Target, a YbjN domain-containing protein from Pseudonocardia: MGWDEIRELHVEFLAEQGFRPKVDDEGDIHFRYEGRHHFIMESQDDQYFHLLFPNFFPLATETEVEEAALAASAASRATKVAKVYLNPAQDNVSASVELLVGEPADVHAHFLRCLGIIGTATGKFLEEMSSRLAAATPAAG

Starting minibinder: MRSDYDRRDRYENRLFSRRARSAAALQLFKYAFLYALAGGGDAARSAAEAYFDFLQSDDDDDYYR

All structures and binding outcomes here are computed predictions, not measurements.

## Candidate 1

Q: May I ask whether K30L with L55I is bad news for binding?

A: Yes, it is predicted to be very bad news. In the starting design, binder Lys30 forms a salt bridge with target Glu64 and hydrogen-bonds to the Pro58 backbone, while binder Leu55 rests against target Phe56 and Pro58. Leucine cannot make lysine's polar bonds, which may matter, but the variant cannot be placed reliably on the target. The starting design remains the current lead.

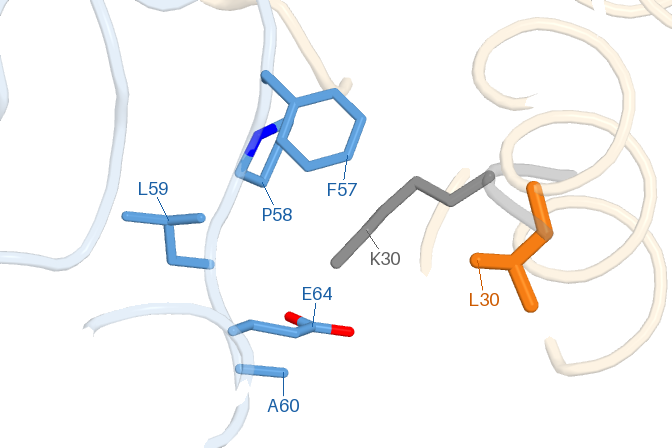
K30L overlaid on the earlier pose near target Phe57, Pro58 and Glu64, with the old side chain gray, the new one orange and target residues blue. Only one of the repeated predictions is pictured each time, with dashes for its possible hydrogen bonds; some don't hold up in repeat predictions, and the text doesn't count them.

## Candidate 2

Q: If the E12V, L55Y variant were made, would it lose grip on the target?

A: Yes, its predicted grip loosens greatly, and it is set aside. Binder Glu12 only grazes target Asn55, Asn87 and Asn92. A bulky tyrosine may fit poorly where binder Leu55 meets target Phe56 and Pro58, though no dependable pose shows this.

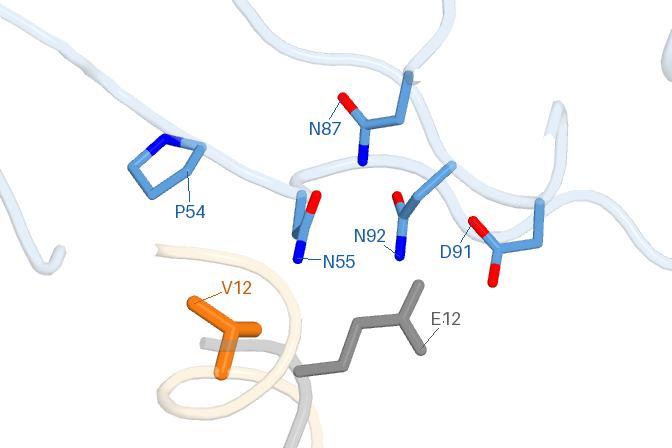
E12V beside target Asn55, Asn87 and Asn92.

## Candidate 3

Q: Is combining E12V, L37F and L55R harmful or helpful to the complex?

A: Very harmful, by prediction, so the current lead stands. Binder Leu37, on helix 2, lies against target Leu126, Glu127 and Ser130. Phenylalanine adds bulk there, and arginine brings charge to the nonpolar contact at binder position 55. Either could hurt, but the modelled complex is too uncertain to tell.

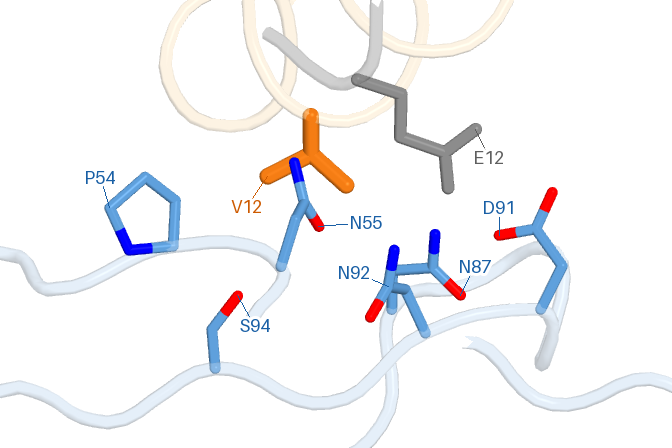
E12V overlaid on the earlier pose near target Asn55, Asn87 and Asn92.

## Candidate 4

Q: True or false: Y5D, L34Y and Y51V together would cost some binding.

A: True, much predicted binding is lost, and no credible pose emerges. Binder Tyr5 has no stable contact, but binder Leu34 sits against target Phe57 and Ser130, and binder Tyr51 hydrogen-bonds to the target's Phe56 backbone. Tyrosine may crowd the leucine's site, and valine has no hydroxyl to offer a backbone. None is kept.

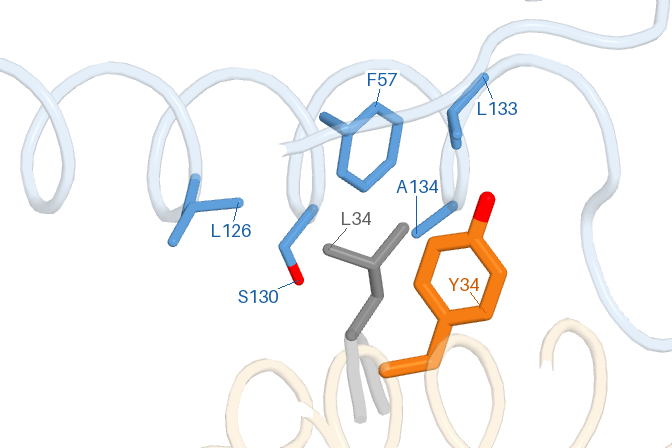
L34Y overlaid on the earlier pose near target Phe57, Leu126 and Ser130.

## Candidate 5

Q: Would ordering D9Q, L26E and Q27L give me a better binder than I have now?

A: No, expect a far worse one. Binder Asp9 makes no lasting contact, binder Leu26 leans on target Pro58, and binder Gln27 hydrogen-bonds to target Glu64. Reversing the polarity of those two helix 2 residues plausibly mismatches both, although the variant's placement is unresolved. The starting design stays.

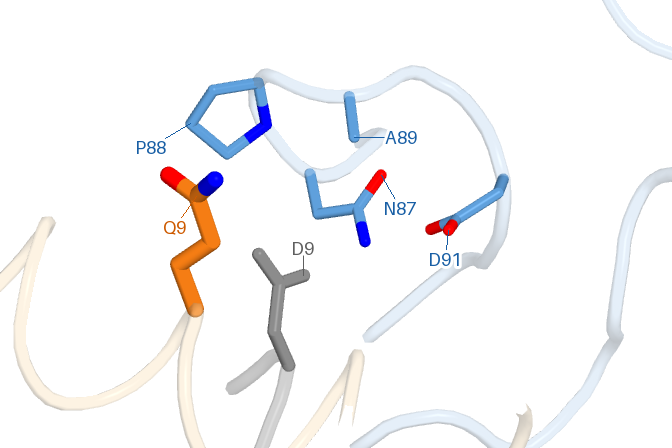
D9Q overlaid on the earlier pose near target Asn87, Pro88 and Asp91.

## Candidate 6

Q: Could Y11K with Q56N cost the binder some of its grip?

A: No, the modelled grip tightens greatly. On helix 1, binder Tyr11 hydrogen-bonds to target Asp24 and Asp28. Lysine instead forms salt bridges with both and with Glu26, while still lying against target Phe39 and Met41. A positive tip on a long hydrocarbon chain seems well suited to this patch.

In the binder's loop, Asn56 shifts a hydrogen bond from the target's His37 backbone to that of Gly35, so the gain cannot be assigned to lysine alone. Both substitutions enter the current lead.

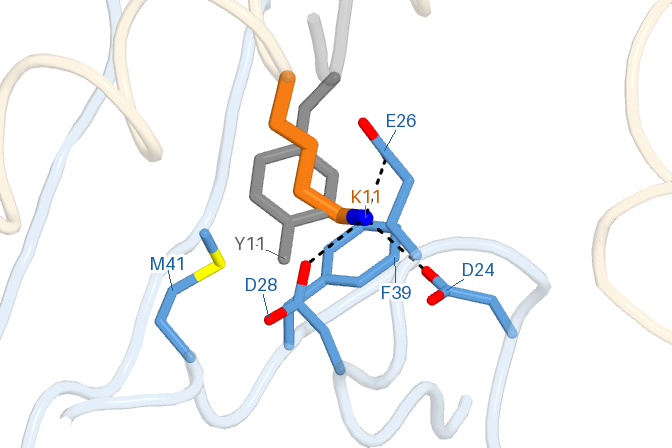
Y11K among target Asp24, Glu26, Asp28, Phe39 and Met41, with the old binder overlaid on the new pose.

## Candidate 7

Q: If you don't mind my asking, are D42E, N56H and D58G bad news for binding?

A: Yes, very bad news in the prediction, and they are not adopted. Binder position 42 stays off the target, while binder His56 and Gly58 bond through their backbones to target Arg32. These contacts do not explain the drop. Glycine may loosen the loop, and binder Tyr5 loses the contacts it now has with target His50, Lys83 and Glu98.

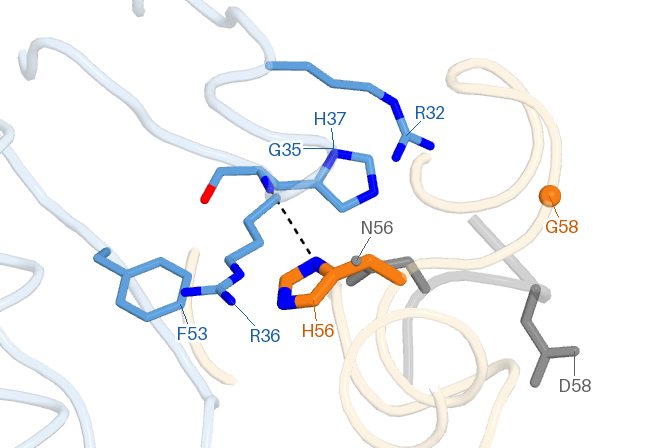
N56H and D58G beside target Arg32, Arg36 and His37.

## Candidate 8

Q: If the R8I, A38Q, N56H variant were made, would it lose grip?

A: Yes, its computed grip loosens sharply. Binder Arg8 lies across target His50, Leu52 and Tyr85, whereas the shorter isoleucine reaches only His50, and binder Asp4 and Tyr5 also lose contacts. These helix 1 losses may outweigh new bonds from binder Gln38 to target Ser130 and from binder His56 to target Arg32 and His37. The current lead is unchanged.

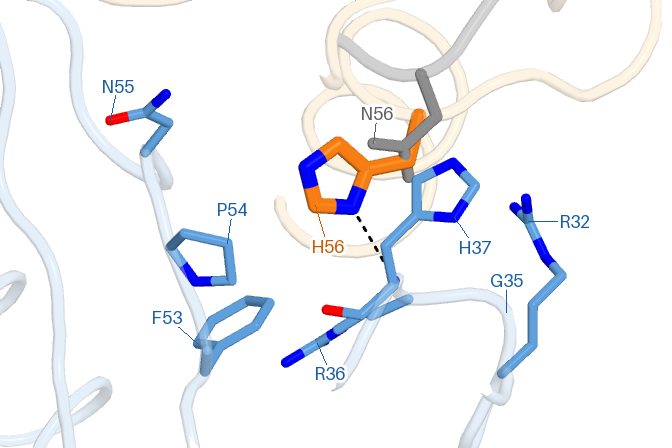
N56H beside target Arg32, His37 and Phe53.

## Candidate 9

Q: Is Y5R with K11E harmful or helpful to the complex?

A: It is predicted to be very harmful, leaving no trustworthy pose. Glutamate at binder position 11 would face target Asp24, Glu26 and Asp28, probably turning attraction into repulsion. Replacing binder Tyr5 also puts its bonds to target Lys83 and Glu98 at risk. Neither substitution is kept.

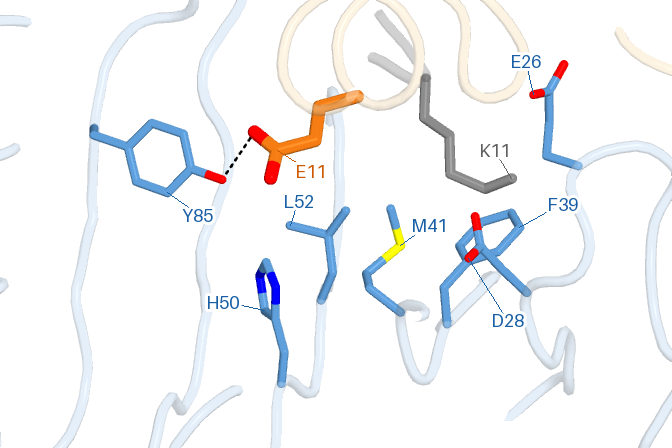
K11E near target Glu26, Asp28, Phe39 and Met41.

## Candidate 10

Q: True or false: F16Q, A38Q and N56H would cost some binding.

A: False; predicted binding improves, and all three join the current lead. Binder Phe16 touches target Pro58 and Asp91, while glutamine hydrogen-bonds to the Asp91 backbone and to Asn92. Binder Gln38 bonds to target Ser130, which alanine scarcely reaches, and binder His56 rests on target Arg36 and His37.

Candidate 8 shares A38Q and N56H, so the difference lies in retaining binder Arg8, giving position 16 a polar side chain to match its polar neighbours, or both.

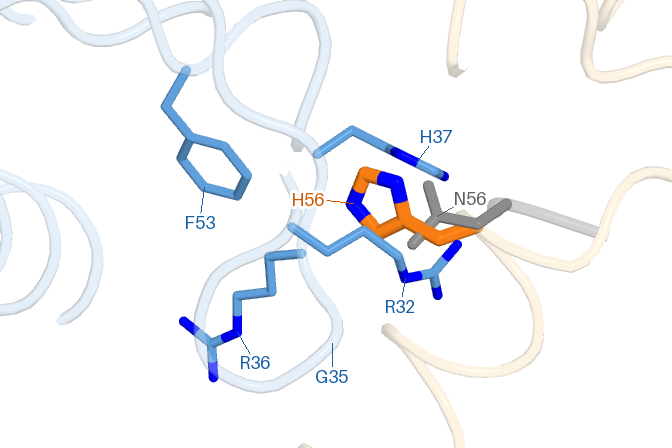
N56H beside target Gly35, Arg36 and His37.

## Candidate 11

Q: Would ordering L15I with R19Q give me a better binder?

A: Yes, a better binder is predicted, and both carry forward. On helix 1, binder Ile15 keeps leucine's contacts with target Phe39 and Pro54 and adds Asn55. Binder Arg19 has no steady partner, but glutamine hydrogen-bonds to target Asn92 and the Asn55 backbone. Its amide can both donate and accept bonds, which may suit this surface, though neither substitution is tested alone.

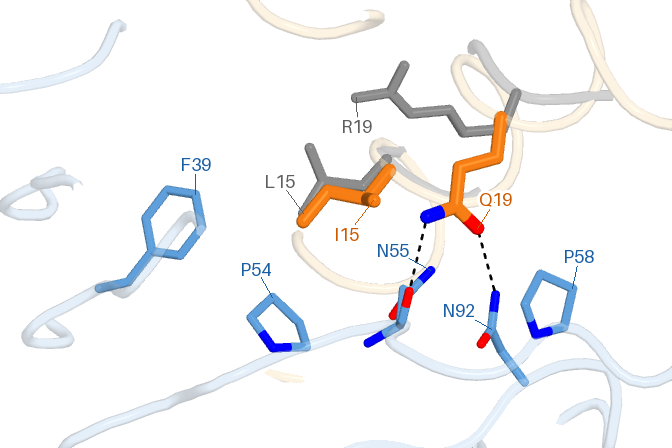
L15I and R19Q near target Phe39, Pro54, Asn55 and Asn92.

## Candidate 12

Q: Could K11N with I15H cost the binder some of its grip?

A: Yes, the predicted grip loosens greatly, and both are dropped. Binder Asn11 gives up lysine's salt bridges and touches only target Leu52. Binder His15 leaves target Phe39, Pro54 and Asn55 for His37. Losing both charge pairing and nonpolar packing is the likely cause.

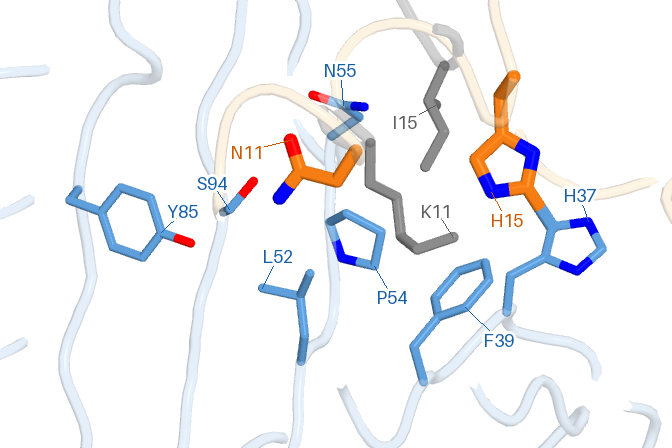
K11N and I15H near target His37, Phe39, Leu52 and Pro54.

## Candidate 13

Q: May I ask whether R8I with Y64F is bad news for binding?

A: No, the prediction is neither good nor bad, so the current lead stays. Binder Ile8 again loses target Leu52 and Tyr85. On helix 4, binder Tyr64 only brushes target Lys22, whereas phenylalanine settles against Lys22, Val23, Asp24 and His30. A gain and a loss may be cancelling.

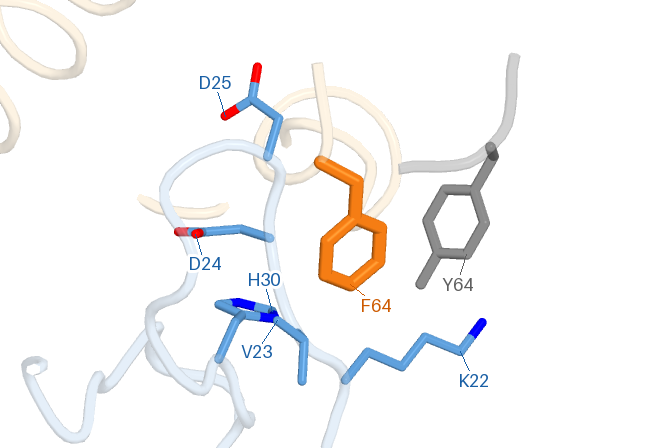
Y64F near target Lys22, Val23, Asp24 and His30, with the old binder overlaid on the new pose.

## Candidate 14

Q: If the Y5Q, Y51L variant were made, would it lose grip?

A: Yes, its modelled grip is far looser, and it is discarded. Binder Gln5 loses tyrosine's contacts with target His50, Lys83 and Glu98. On helix 3, binder Leu51 loses the hydrogen bond to the target's Phe56 backbone. Neither new residue finds a stable partner, and this candidate alone cannot separate the two losses.

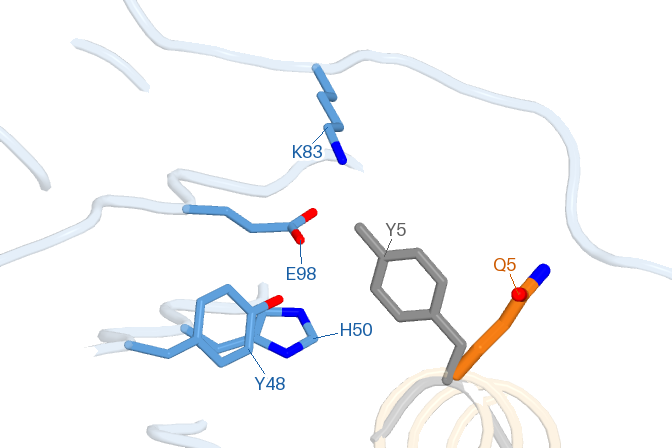
Y5Q near target His50, Lys83 and Glu98.

## Candidate 15

Q: Is Y5L with R7Q harmful or helpful to the complex?

A: Neither; it is computed to be roughly neutral and is not adopted. Binder Gln7 trades arginine's salt bridges with target Asp28 and Glu42 for a hydrogen bond to Asp28. Binder Leu5 loses tyrosine's contacts. Since that loss is tolerated here, Y51L becomes the likelier cause of the drop in candidate 14.

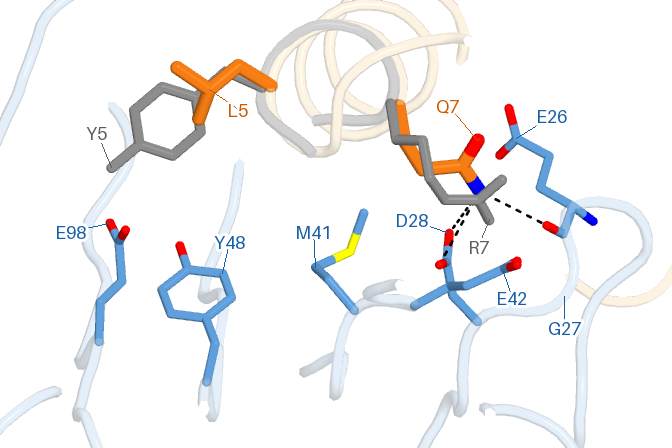
R7Q and Y5L near target Glu26, Asp28, Glu42 and Glu98.

## Candidate 16

Q: True or false: R18I with Y64F would cost some binding.

A: False; the binder gains predicted binding, and both enter the current lead. Binder Phe64 lies against target Lys22, Asp24 and His30, where tyrosine hardly makes contact. Binder position 18 has no steady contact before or after. The added ring packing is the more visible explanation, but an indirect effect of R18I remains possible.

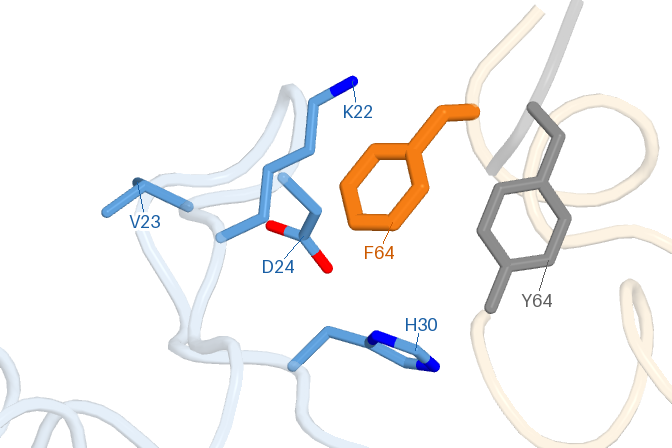
Y64F near target Lys22, Asp24 and His30, with the old binder overlaid on the new pose.

## Candidate 17

Q: Would ordering L37I with D58E give me a better binder?

A: No, a worse binder is predicted, and neither is kept. Binder Ile37 touches target Glu127 instead of Leu126 and Ser130. Binder Asp58 forms a salt bridge with target Arg32 and hydrogen-bonds to target His37, while the longer glutamate only skims Arg32. Both substitutions preserve chemical character, suggesting that shape matters at one or both sites.

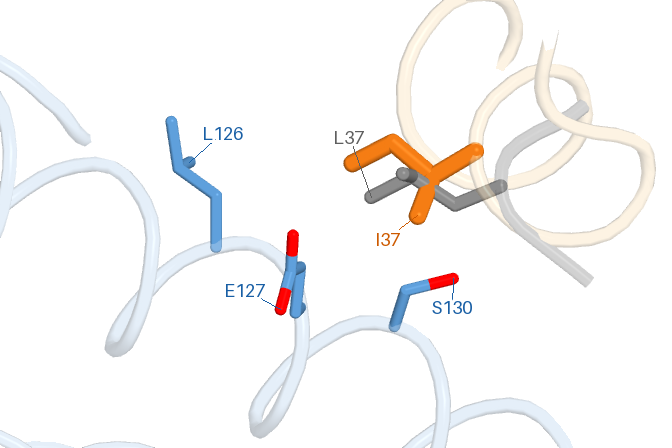
L37I beside target Leu126, Glu127 and Ser130.

## The resulting design

The best design overall is candidate 16: MRSDYDRRDRKENRIQSIQARSAAALQLFKYAFLYALQGGGDAARSAAEAYFDFLHSDDDDDYFR

It carries Y11K, L15I, F16Q, R18I, R19Q, A38Q, Q56H and Y64F. Its interface is confidently modelled, and it is predicted to bind far better than the starting design.

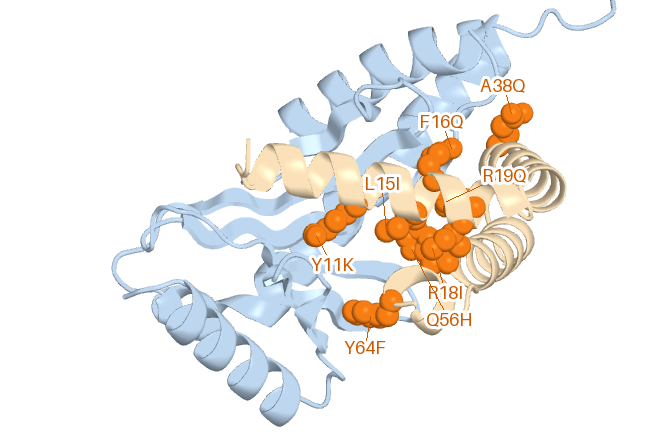
The final complex, with the target pale blue, the binder pale orange and side chains that differ from the start as orange spheres.

## What this target wants

On binder helix 1, the predictions favor lysine at position 11, facing target Asp24, Glu26 and Asp28. They also favor an aliphatic side chain at binder position 15 against target Phe39 and Pro54, and glutamines at binder positions 16 and 19 for target Asn55 and Asn92.

On helices 2 and 3, they favor keeping binder Lys30 for target Glu64 and binder Tyr51 for the target's Phe56 backbone. Binder leucines 26, 34, 37 and 55 cover target Phe56, Phe57, Pro58 and Leu126. Farther along, binder His56 and Asp58 suit target Arg32 and His37, and binder Phe64 suits the surface around target Lys22 and His30.

The predictions disfavor variants that make binder position 11 acidic or short and neutral, replace those leucines, or remove the polar groups of binder Lys30 and Tyr51. Because every candidate combines substitutions, each preference at a single position remains an inference.